# Editing a minibinder against a fungal acyltransferase

The target is an acyl-CoA N-acyltransferase from Didymosphaeriaceae, or possibly one domain of it. The site spans helices and loops, mixing nonpolar side chains with charged ones.

Target sequence: MALKIEYTLREATEDDKKTLTIIELDAVALFKTIPELADLGESHASPDQLSTWLSNGRIYIAEDNGKAVGFVAAVTMDTTLYIAEISTIREYQGKGVGLTLIAAVLDWARELSAATGRKPRVSLTTYREITWNAPYYRKRGFREVEAETLGPKHVEKMNHDQGERNLVRPGYTRCCMLWEEQ

The binder has 68 residues and three helices, and starts as: HEFTQDEIIALLAPESSELTRRQRAERRRALREAIEQKRRTNANLADTLAEILEEIEREDAAADAAEQ

Predicted structure:
Amino acid sequence: MALKIEYTLREATEDDKKTLTIIELDAVALFKTIPELADLGESHASPDQLSTWLSNGRIYIAEDNGKAVGFVAAVTMDTTLYIAEISTIREYQGKGVGLTLIAAVLDWARELSAATGRKPRVSLTTYREITWNAPYYRKRGFREVEAETLGPKHVEKMNHDQGERNLVRPGYTRCCMLWEEQ
Amino acid sequence: HEFTQDEIIALLAPESSELTRRQRAERRRALREAIEQKRRTNANLADTLAEILEEIEREDAAADAAEQ
Repeated sequence: MALKIEYTLREATEDDKKTLTIIELDAVALFKTIPELADLGESHASPDQLSTWLSNGRIYIAEDNGKAVGFVAAVTMDTTLYIAEISTIREYQGKGVGLTLIAAVLDWARELSAATGRKPRVSLTTYREITWNAPYYRKRGFREVEAETLGPKHVEKMNHDQGERNLVRPGYTRCCMLWEEQ
Repeated sequence: HEFTQDEIIALLAPESSELTRRQRAERRRALREAIEQKRRTNANLADTLAEILEEIEREDAAADAAEQ
């Protein structure tokens, strides 16, 4: 029986960029076990990309007794908060870090909703067929949607992922997902 | 010696204040070597490591000076 771990959350600053890179490099090593995705096993956000996410959104860090074990980056995009990256170090995968980080973004979406009068909405892009991707988010209340229904920035992101990031893979489909509170 | 991703992570993790002057120097040397190796296989990772090394160099210099 695994012990339940209670994580603390904090917002990252520019001083955290080395820590965020360490988390992401640990997390993406998992892709090396998937033949069609193995070339993504060293994928990470550049320091400039991290600064952009901090400027246009928030990065939440999850900690276990002061140890940074995961993060989520979310930015405003069209009418949603878009999850640009969510990463958990391998030692802590399957131990509730992702749920904690997602909950933080959902709470932020509710905060924005109170300020703007629009529904809380959180979106992301991911692989449909990978168990810890689209099926994982579906269990947490996300549903697959067409990027066009969310807006031009989401369409642009899907095109960018296919082109410049070269994320198209045989047998794997990129999809856009939405969580929305009524 | 080819650096694994786990070895690179281990080089990045310690704070300068947690290391001795010798350990700081050994880390900087190892990171420079890792960066050179990665330039051939993953230029983006090499660029990221180089930016982090610049930060580490500044932090190490401050820690070295404090220990005179």

All structures and outcomes here come from a prediction model, not from measurement, and real binding may differ. Each round edits the best binder so far, called the incumbent.

## Tryptophan in place of Ile9, arginine in place of Lys38

What comes of enlarging side chains on the first two helices? By the model, the variant is far less likely to bind. In the incumbent, Ile9 rests against target Leu25 and Asp26, and Lys38 forms a salt bridge with target Glu42. The variant cannot be placed reliably. The bulky indole may not fit, but neither edit is tested alone.

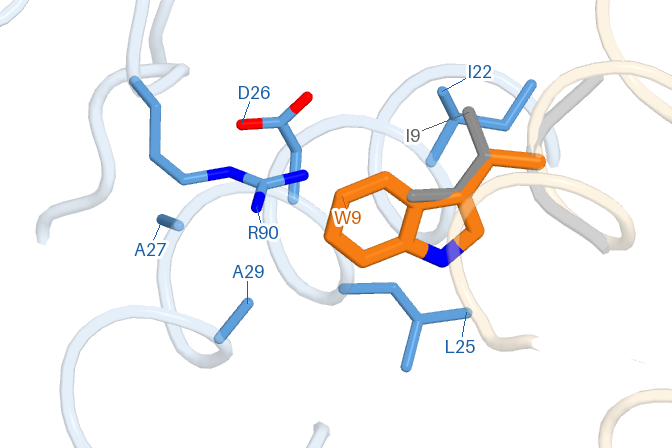
Tryptophan (new, orange) in place of Ile9 (old, gray), overlaid on the earlier pose near target Leu25 and Asp26 (blue). The close-ups each come from a single predicted structure, whose polar contacts are dashed; only those that persist from model to model count as bonds in the text.

## Asparagine in place of Arg39, leucine in place of Ile52

How does the binder fare with a charge removed and a branch moved? Predicted affinity is higher, and both edits carry forward. Position 39 makes no lasting target contact either way. On the third helix, Leu52 meets target Lys18 and Thr21 as isoleucine did, while binder Ile56 and the Leu12 backbone gain contacts with that lysine. Which edit matters is unresolved.

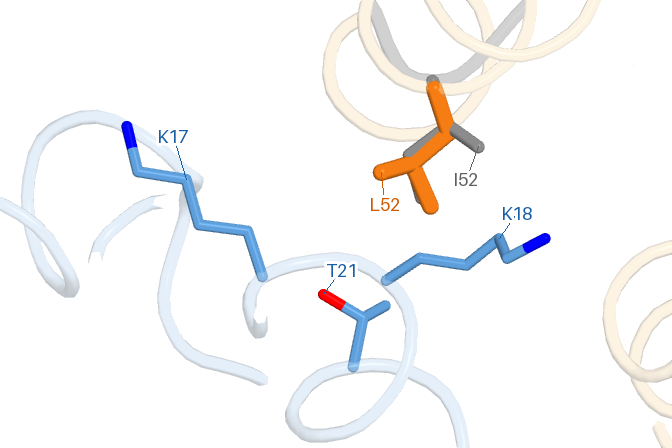
Leucine in place of Ile52, with target Lys17, Lys18 and Thr21.

## Glycine in place of Ala13

Does a methyl group on the first helix matter? Removing it is predicted to be very harmful. Ala13 only grazes target Ile22, so lost contact hardly explains why no dependable complex emerges. Flexible glycine may instead loosen the helix.

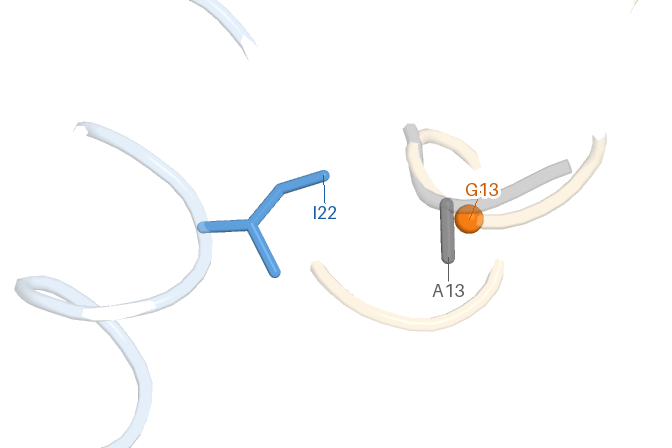
Glycine in place of Ala13, overlaid on the earlier pose near target Ile22.

## Asparagine in place of Gln5

What happens when this first-helix amide is shortened? The calculation favors the edit, which joins the incumbent. Asn5 keeps the hydrogen bonds to target Lys32 and the backbone of target Leu25 and Gly41, and adds packing against target Ala29. Binder Ile9 now reaches target Ile22, although Leu12 loses its backbone bond to target Lys18. A shorter amide may seat the helix more snugly.

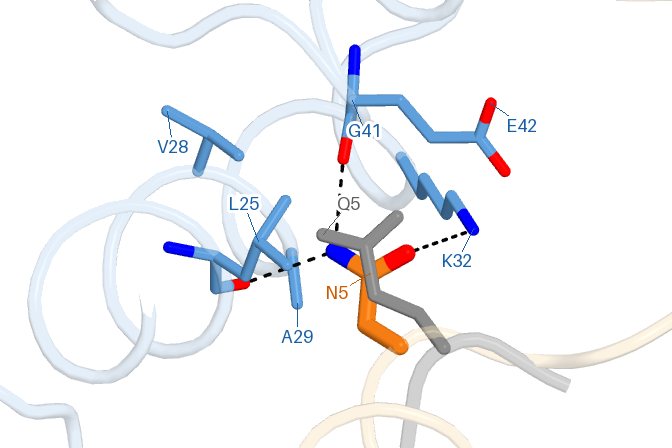
Asparagine in place of Gln5, with target Leu25, Ala29, Lys32 and Gly41.

## Valine, tryptophan, aspartate and serine in place of Ile9, Ala13, Glu15 and Glu59

What if one side chain grows while three shrink? Predicted affinity is lower. Val9 no longer reaches target Ile22, and Ser59 gives up a salt bridge to target Lys18, which position 15 still only brushes. These losses may outweigh gains such as Trp13 lying against target Ile22 and Lys67.

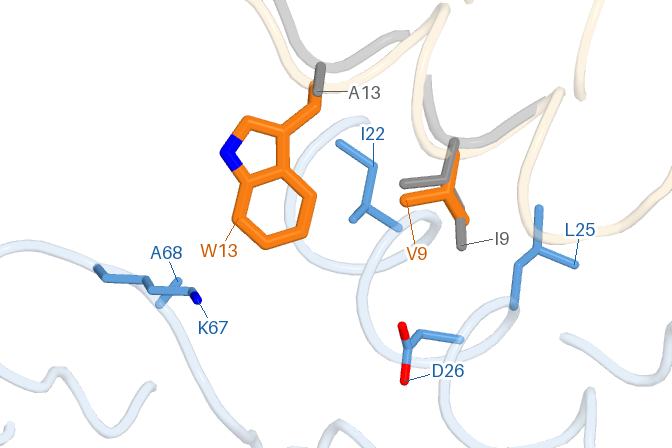
Valine in place of Ile9 and tryptophan in place of Ala13, with target Ile22, Leu25, Asp26 and Lys67.

## Alanine, leucine, valine and leucine in place of Pro14, Glu15, Leu45 and Glu59

How do these nonpolar replacements suit the first loop and third helix? They are strongly disfavored by the calculation, which finds no convincing pose. The incumbent's Leu45 nestles among target Leu25, Glu42 and His44, and its Glu59 pairs with target Lys18. Disturbing either could be costly, as could reshaping the loop.

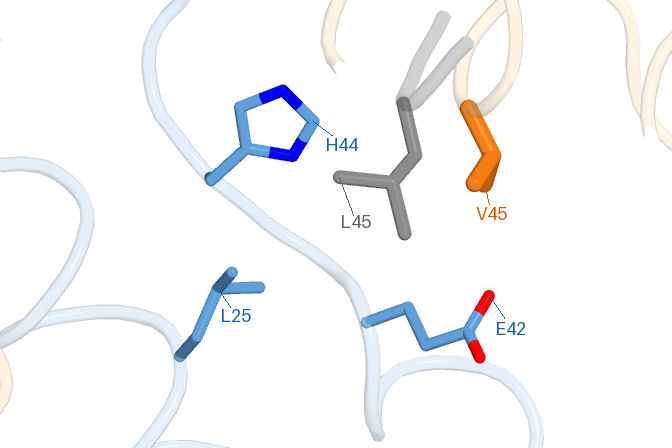
Valine in place of Leu45, overlaid on the earlier pose near target Leu25, Glu42 and His44.

## Glutamate in place of Gln37, lysine in place of Asn44

What follows when two amides give way to charges? Binding becomes much less likely, by the model. Position 37 has no steady partner on the target, while Lys44 lies against target Leu25, Glu42 and His44, where asparagine only skimmed the histidine. These added contacts do not explain the drop.

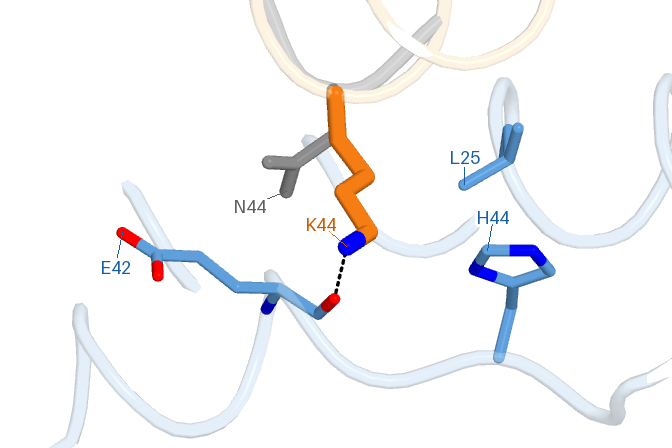
Lysine in place of Asn44 near target Leu25, Glu42 and His44, with the old binder overlaid on the new pose.

## Methionine, phenylalanine, lysine and phenylalanine in place of Leu12, Thr48, Glu51 and Leu52

How does the site respond to added bulk and a reversed charge? Predicted affinity is far lower, and the binder's placement becomes uncertain. In the incumbent, Leu12 covers target Ile22, Thr48 hydrogen-bonds to target His44, and Thr48 and Glu51 lean on target Pro47. Phe48 cannot make threonine's bond, and the new rings may crowd the third helix's contact face.

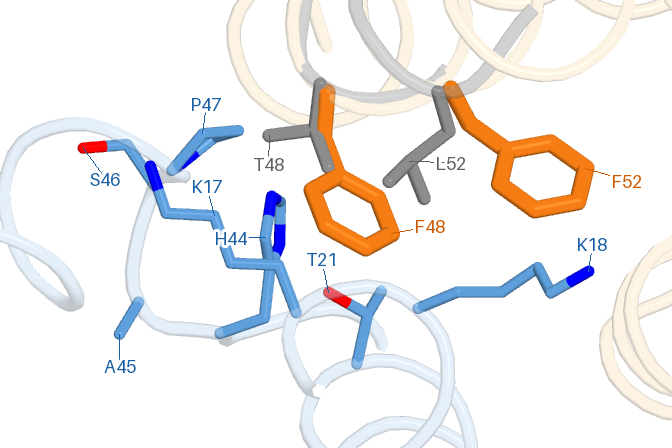
Phenylalanines in place of Thr48 and Leu52, overlaid on the earlier pose near target Lys18, Thr21, His44 and Pro47.

## Valine, arginine, methionine and arginine in place of Ala13, Lys38, Glu51 and Leu52

What do these edits across all three helices do? Together they are predicted to be very harmful. Val13 meets target Ile22, Arg38 keeps the bridge to target Glu42, and Met51 stays on target Pro47. However, Arg52 leaves target Thr21 and puts positive charge beside target Lys18, while binder Ile9 loses target Ile22. Repulsion is a plausible contributor.

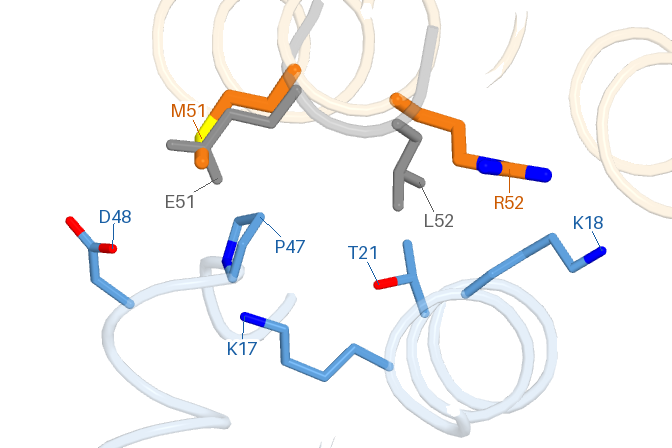
Arginine in place of Leu52 and methionine in place of Glu51, with target Lys18, Thr21 and Pro47.

## Lysines in place of Glu51 and Leu52

What about adjacent lysines on the third helix? The calculation heavily disfavors them and yields no trustworthy pose. Replacing Glu51 removes a like charge near target Asp48, but both lysines would sit near target Lys17 and Lys18, again suggesting repulsion.

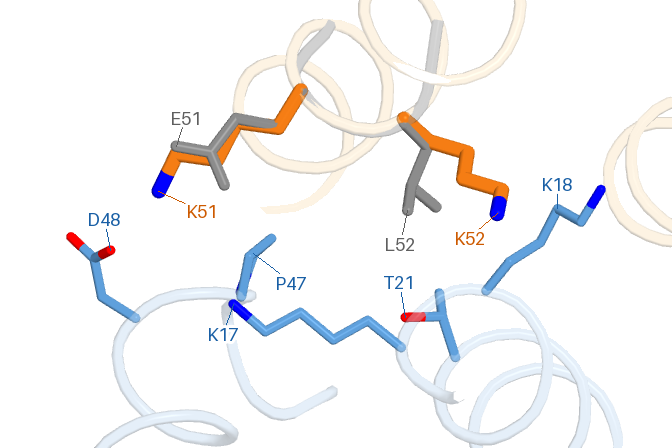
Lysines in place of Glu51 and Leu52, overlaid on the earlier pose near target Lys17, Lys18 and Asp48.

## Glutamate, histidine, tyrosine and glutamate in place of Arg22, Asn44, Glu51 and Asp64

How do two rings and two glutamates fare? This variant is more likely to bind, by the model, and becomes the incumbent. Binder His44 hydrogen-bonds to the backbone of target His44 and packs against that residue and target Ser46. Tyr51 keeps target Pro47, removes the acid near target Asp48, and adds packing and a hydrogen bond with target Lys17. Binder Leu12 regains its backbone bond to target Lys18. Positions 22 and 64 make no lasting contact, so the rings are the likelier contributors, though neither is isolated.

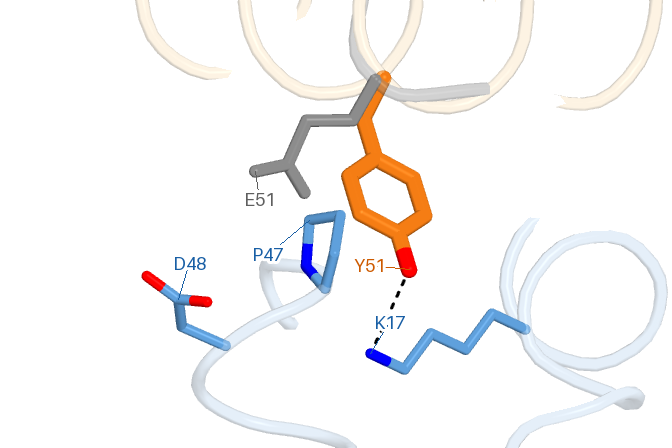
Tyrosine in place of Glu51, with target Lys17, Pro47 and Asp48.

## Asparagine in place of Thr48

Can one small polar residue stand in for another? Here predicted affinity is much lower. Asn48 keeps threonine's contacts with target His44 and Pro47 and adds a hydrogen bond to the backbone of target Ala45, but binder Tyr51 loses its bond to target Lys17. Threonine's shape may position the helix better.

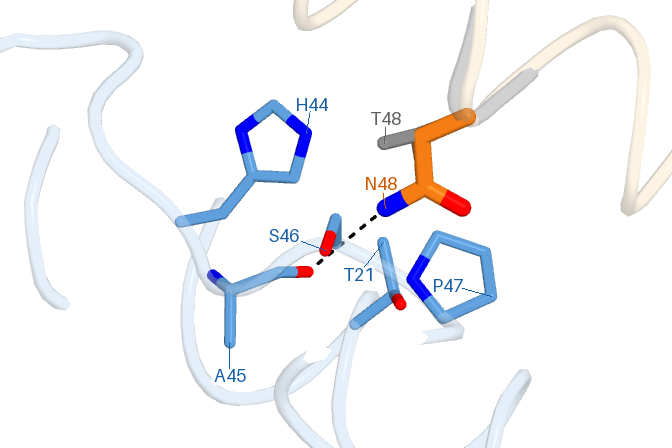
Asparagine in place of Thr48, with target His44, Ala45 and Pro47.

## Serine, phenylalanine, arginine and arginine in place of Asp6, Leu12, Glu15 and Lys38

What if the binder sheds acids and gains a ring? By the model it is far less likely to bind, with no settled pose. Serine cannot reproduce the salt bridge from Asp6 to target Arg90. Phe12 may fit poorly against target Lys18 and Ile22, and Arg15 may repel that lysine.

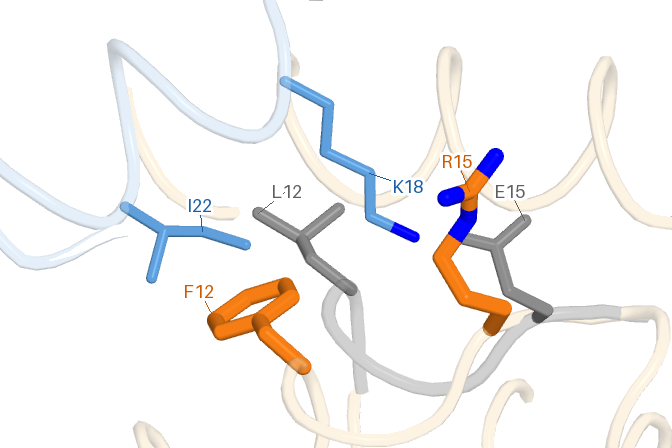
Phenylalanine in place of Leu12 and arginine in place of Glu15, with target Lys18 and Ile22.

## Isoleucine in place of Leu52

Does restoring the original residue change anything? The edit is predicted to be harmless but no real help, so the incumbent keeps leucine. Both isomers sit against target Lys18 and Thr21, which cautions against crediting leucine alone for the earlier gain.

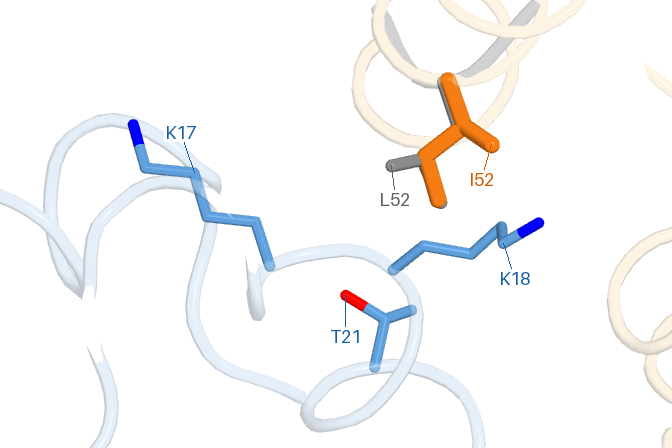
Isoleucine in place of Leu52, with target Lys17, Lys18 and Thr21.

## Arginine in place of Leu12

How does a charge suit this first-helix position? It is strongly disfavored by the calculation, leaving no reliable pose. Leucine lies against target Ile22 and Lys18, and arginine probably suits neither the hydrocarbon of the first nor the charge of the second.

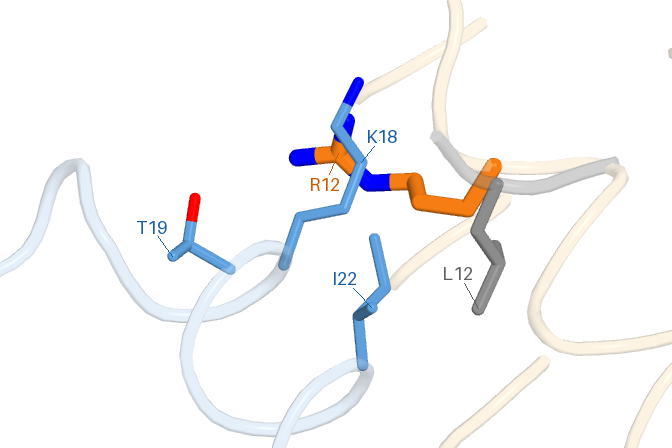
Arginine in place of Leu12, overlaid on the earlier pose near target Lys18, Thr19 and Ile22.

## Leucine, methionine, proline and glutamine in place of Phe3, Leu12, Glu15 and Asn42

What results from three loop edits and one in a helix? Predicted affinity is far lower. Met12 preserves leucine's contacts, Gln42 still hydrogen-bonds to target Glu42, and positions 3 and 15 lose only glancing contacts. Yet binder Asn5 loses its hold on target Leu25, Ala29 and Lys32, suggesting that the first helix shifts.

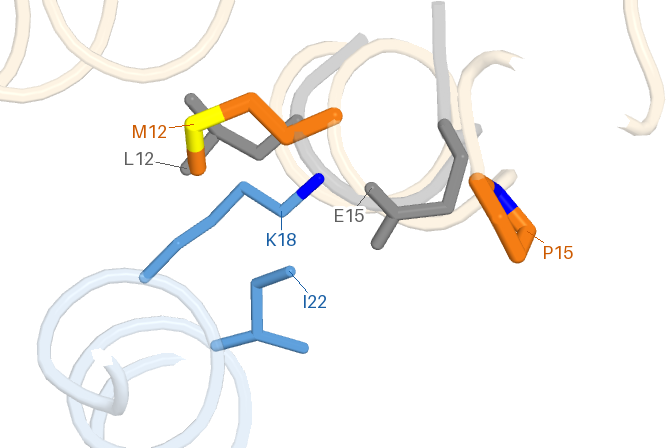
Methionine in place of Leu12 and proline in place of Glu15, with target Lys18 and Ile22.

## Alanine, proline, valine and phenylalanine in place of Ile8, Leu12, Ala13 and Leu52

What does reshaping these nonpolar helix residues do? The combination is predicted to be very harmful. Phe52 adds packing on target Lys17 and Pro47, but Pro12 loses leucine's contacts, and binder Asn5 again parts from target Leu25, Ala29 and Lys32. Proline, lacking a backbone hydrogen-bond donor, may distort the first helix.

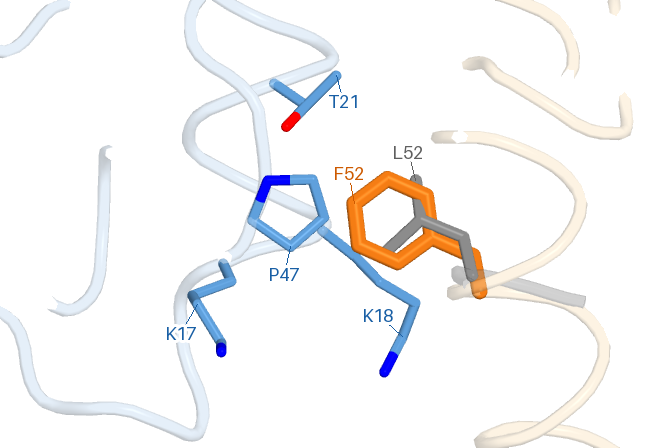
Phenylalanine in place of Leu52, with target Lys17, Lys18, Thr21 and Pro47.

## The edits carried forward

The best design carries Asn5, Glu22, Asn39, His44, Tyr51, Leu52 and Glu64. Its interface is confidently modelled, and its predicted affinity is far higher than the starting design's.

Final sequence: HEFTNDEIIALLAPESSELTREQRAERRRALREAIEQKNRTNAHLADTLAYLLEEIEREDAAAEAAEQ

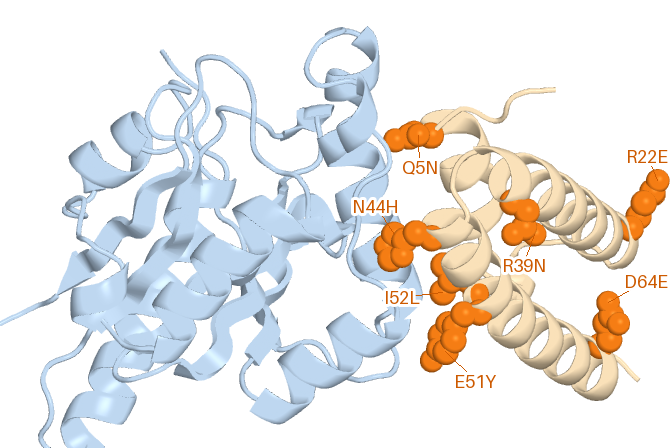
The final complex, with the target pale blue, the binder pale orange and side chains that differ from the start as orange spheres.

On the binder's first helix, the predictions favor a short amide at position 5 to bond with the target's backbone and Lys32, and aliphatic residues at 9 and 12 over target Ile22 and Leu25. On the third, they favor threonine at 48 and either leucine or isoleucine at 52, with His44 and Tyr51 supported as part of a group of edits. The favored design also retains Leu45 and salt bridges from Asp6, Lys38 and Glu59 to target Arg90, Glu42 and Lys18, respectively, though none is tested alone.

The predictions argue against arginine at 12, glycine at 13 and asparagine at 48. With less certainty, they also discourage positive charge at 52, proline at 12 and large rings at 9, 12, 48 or 52.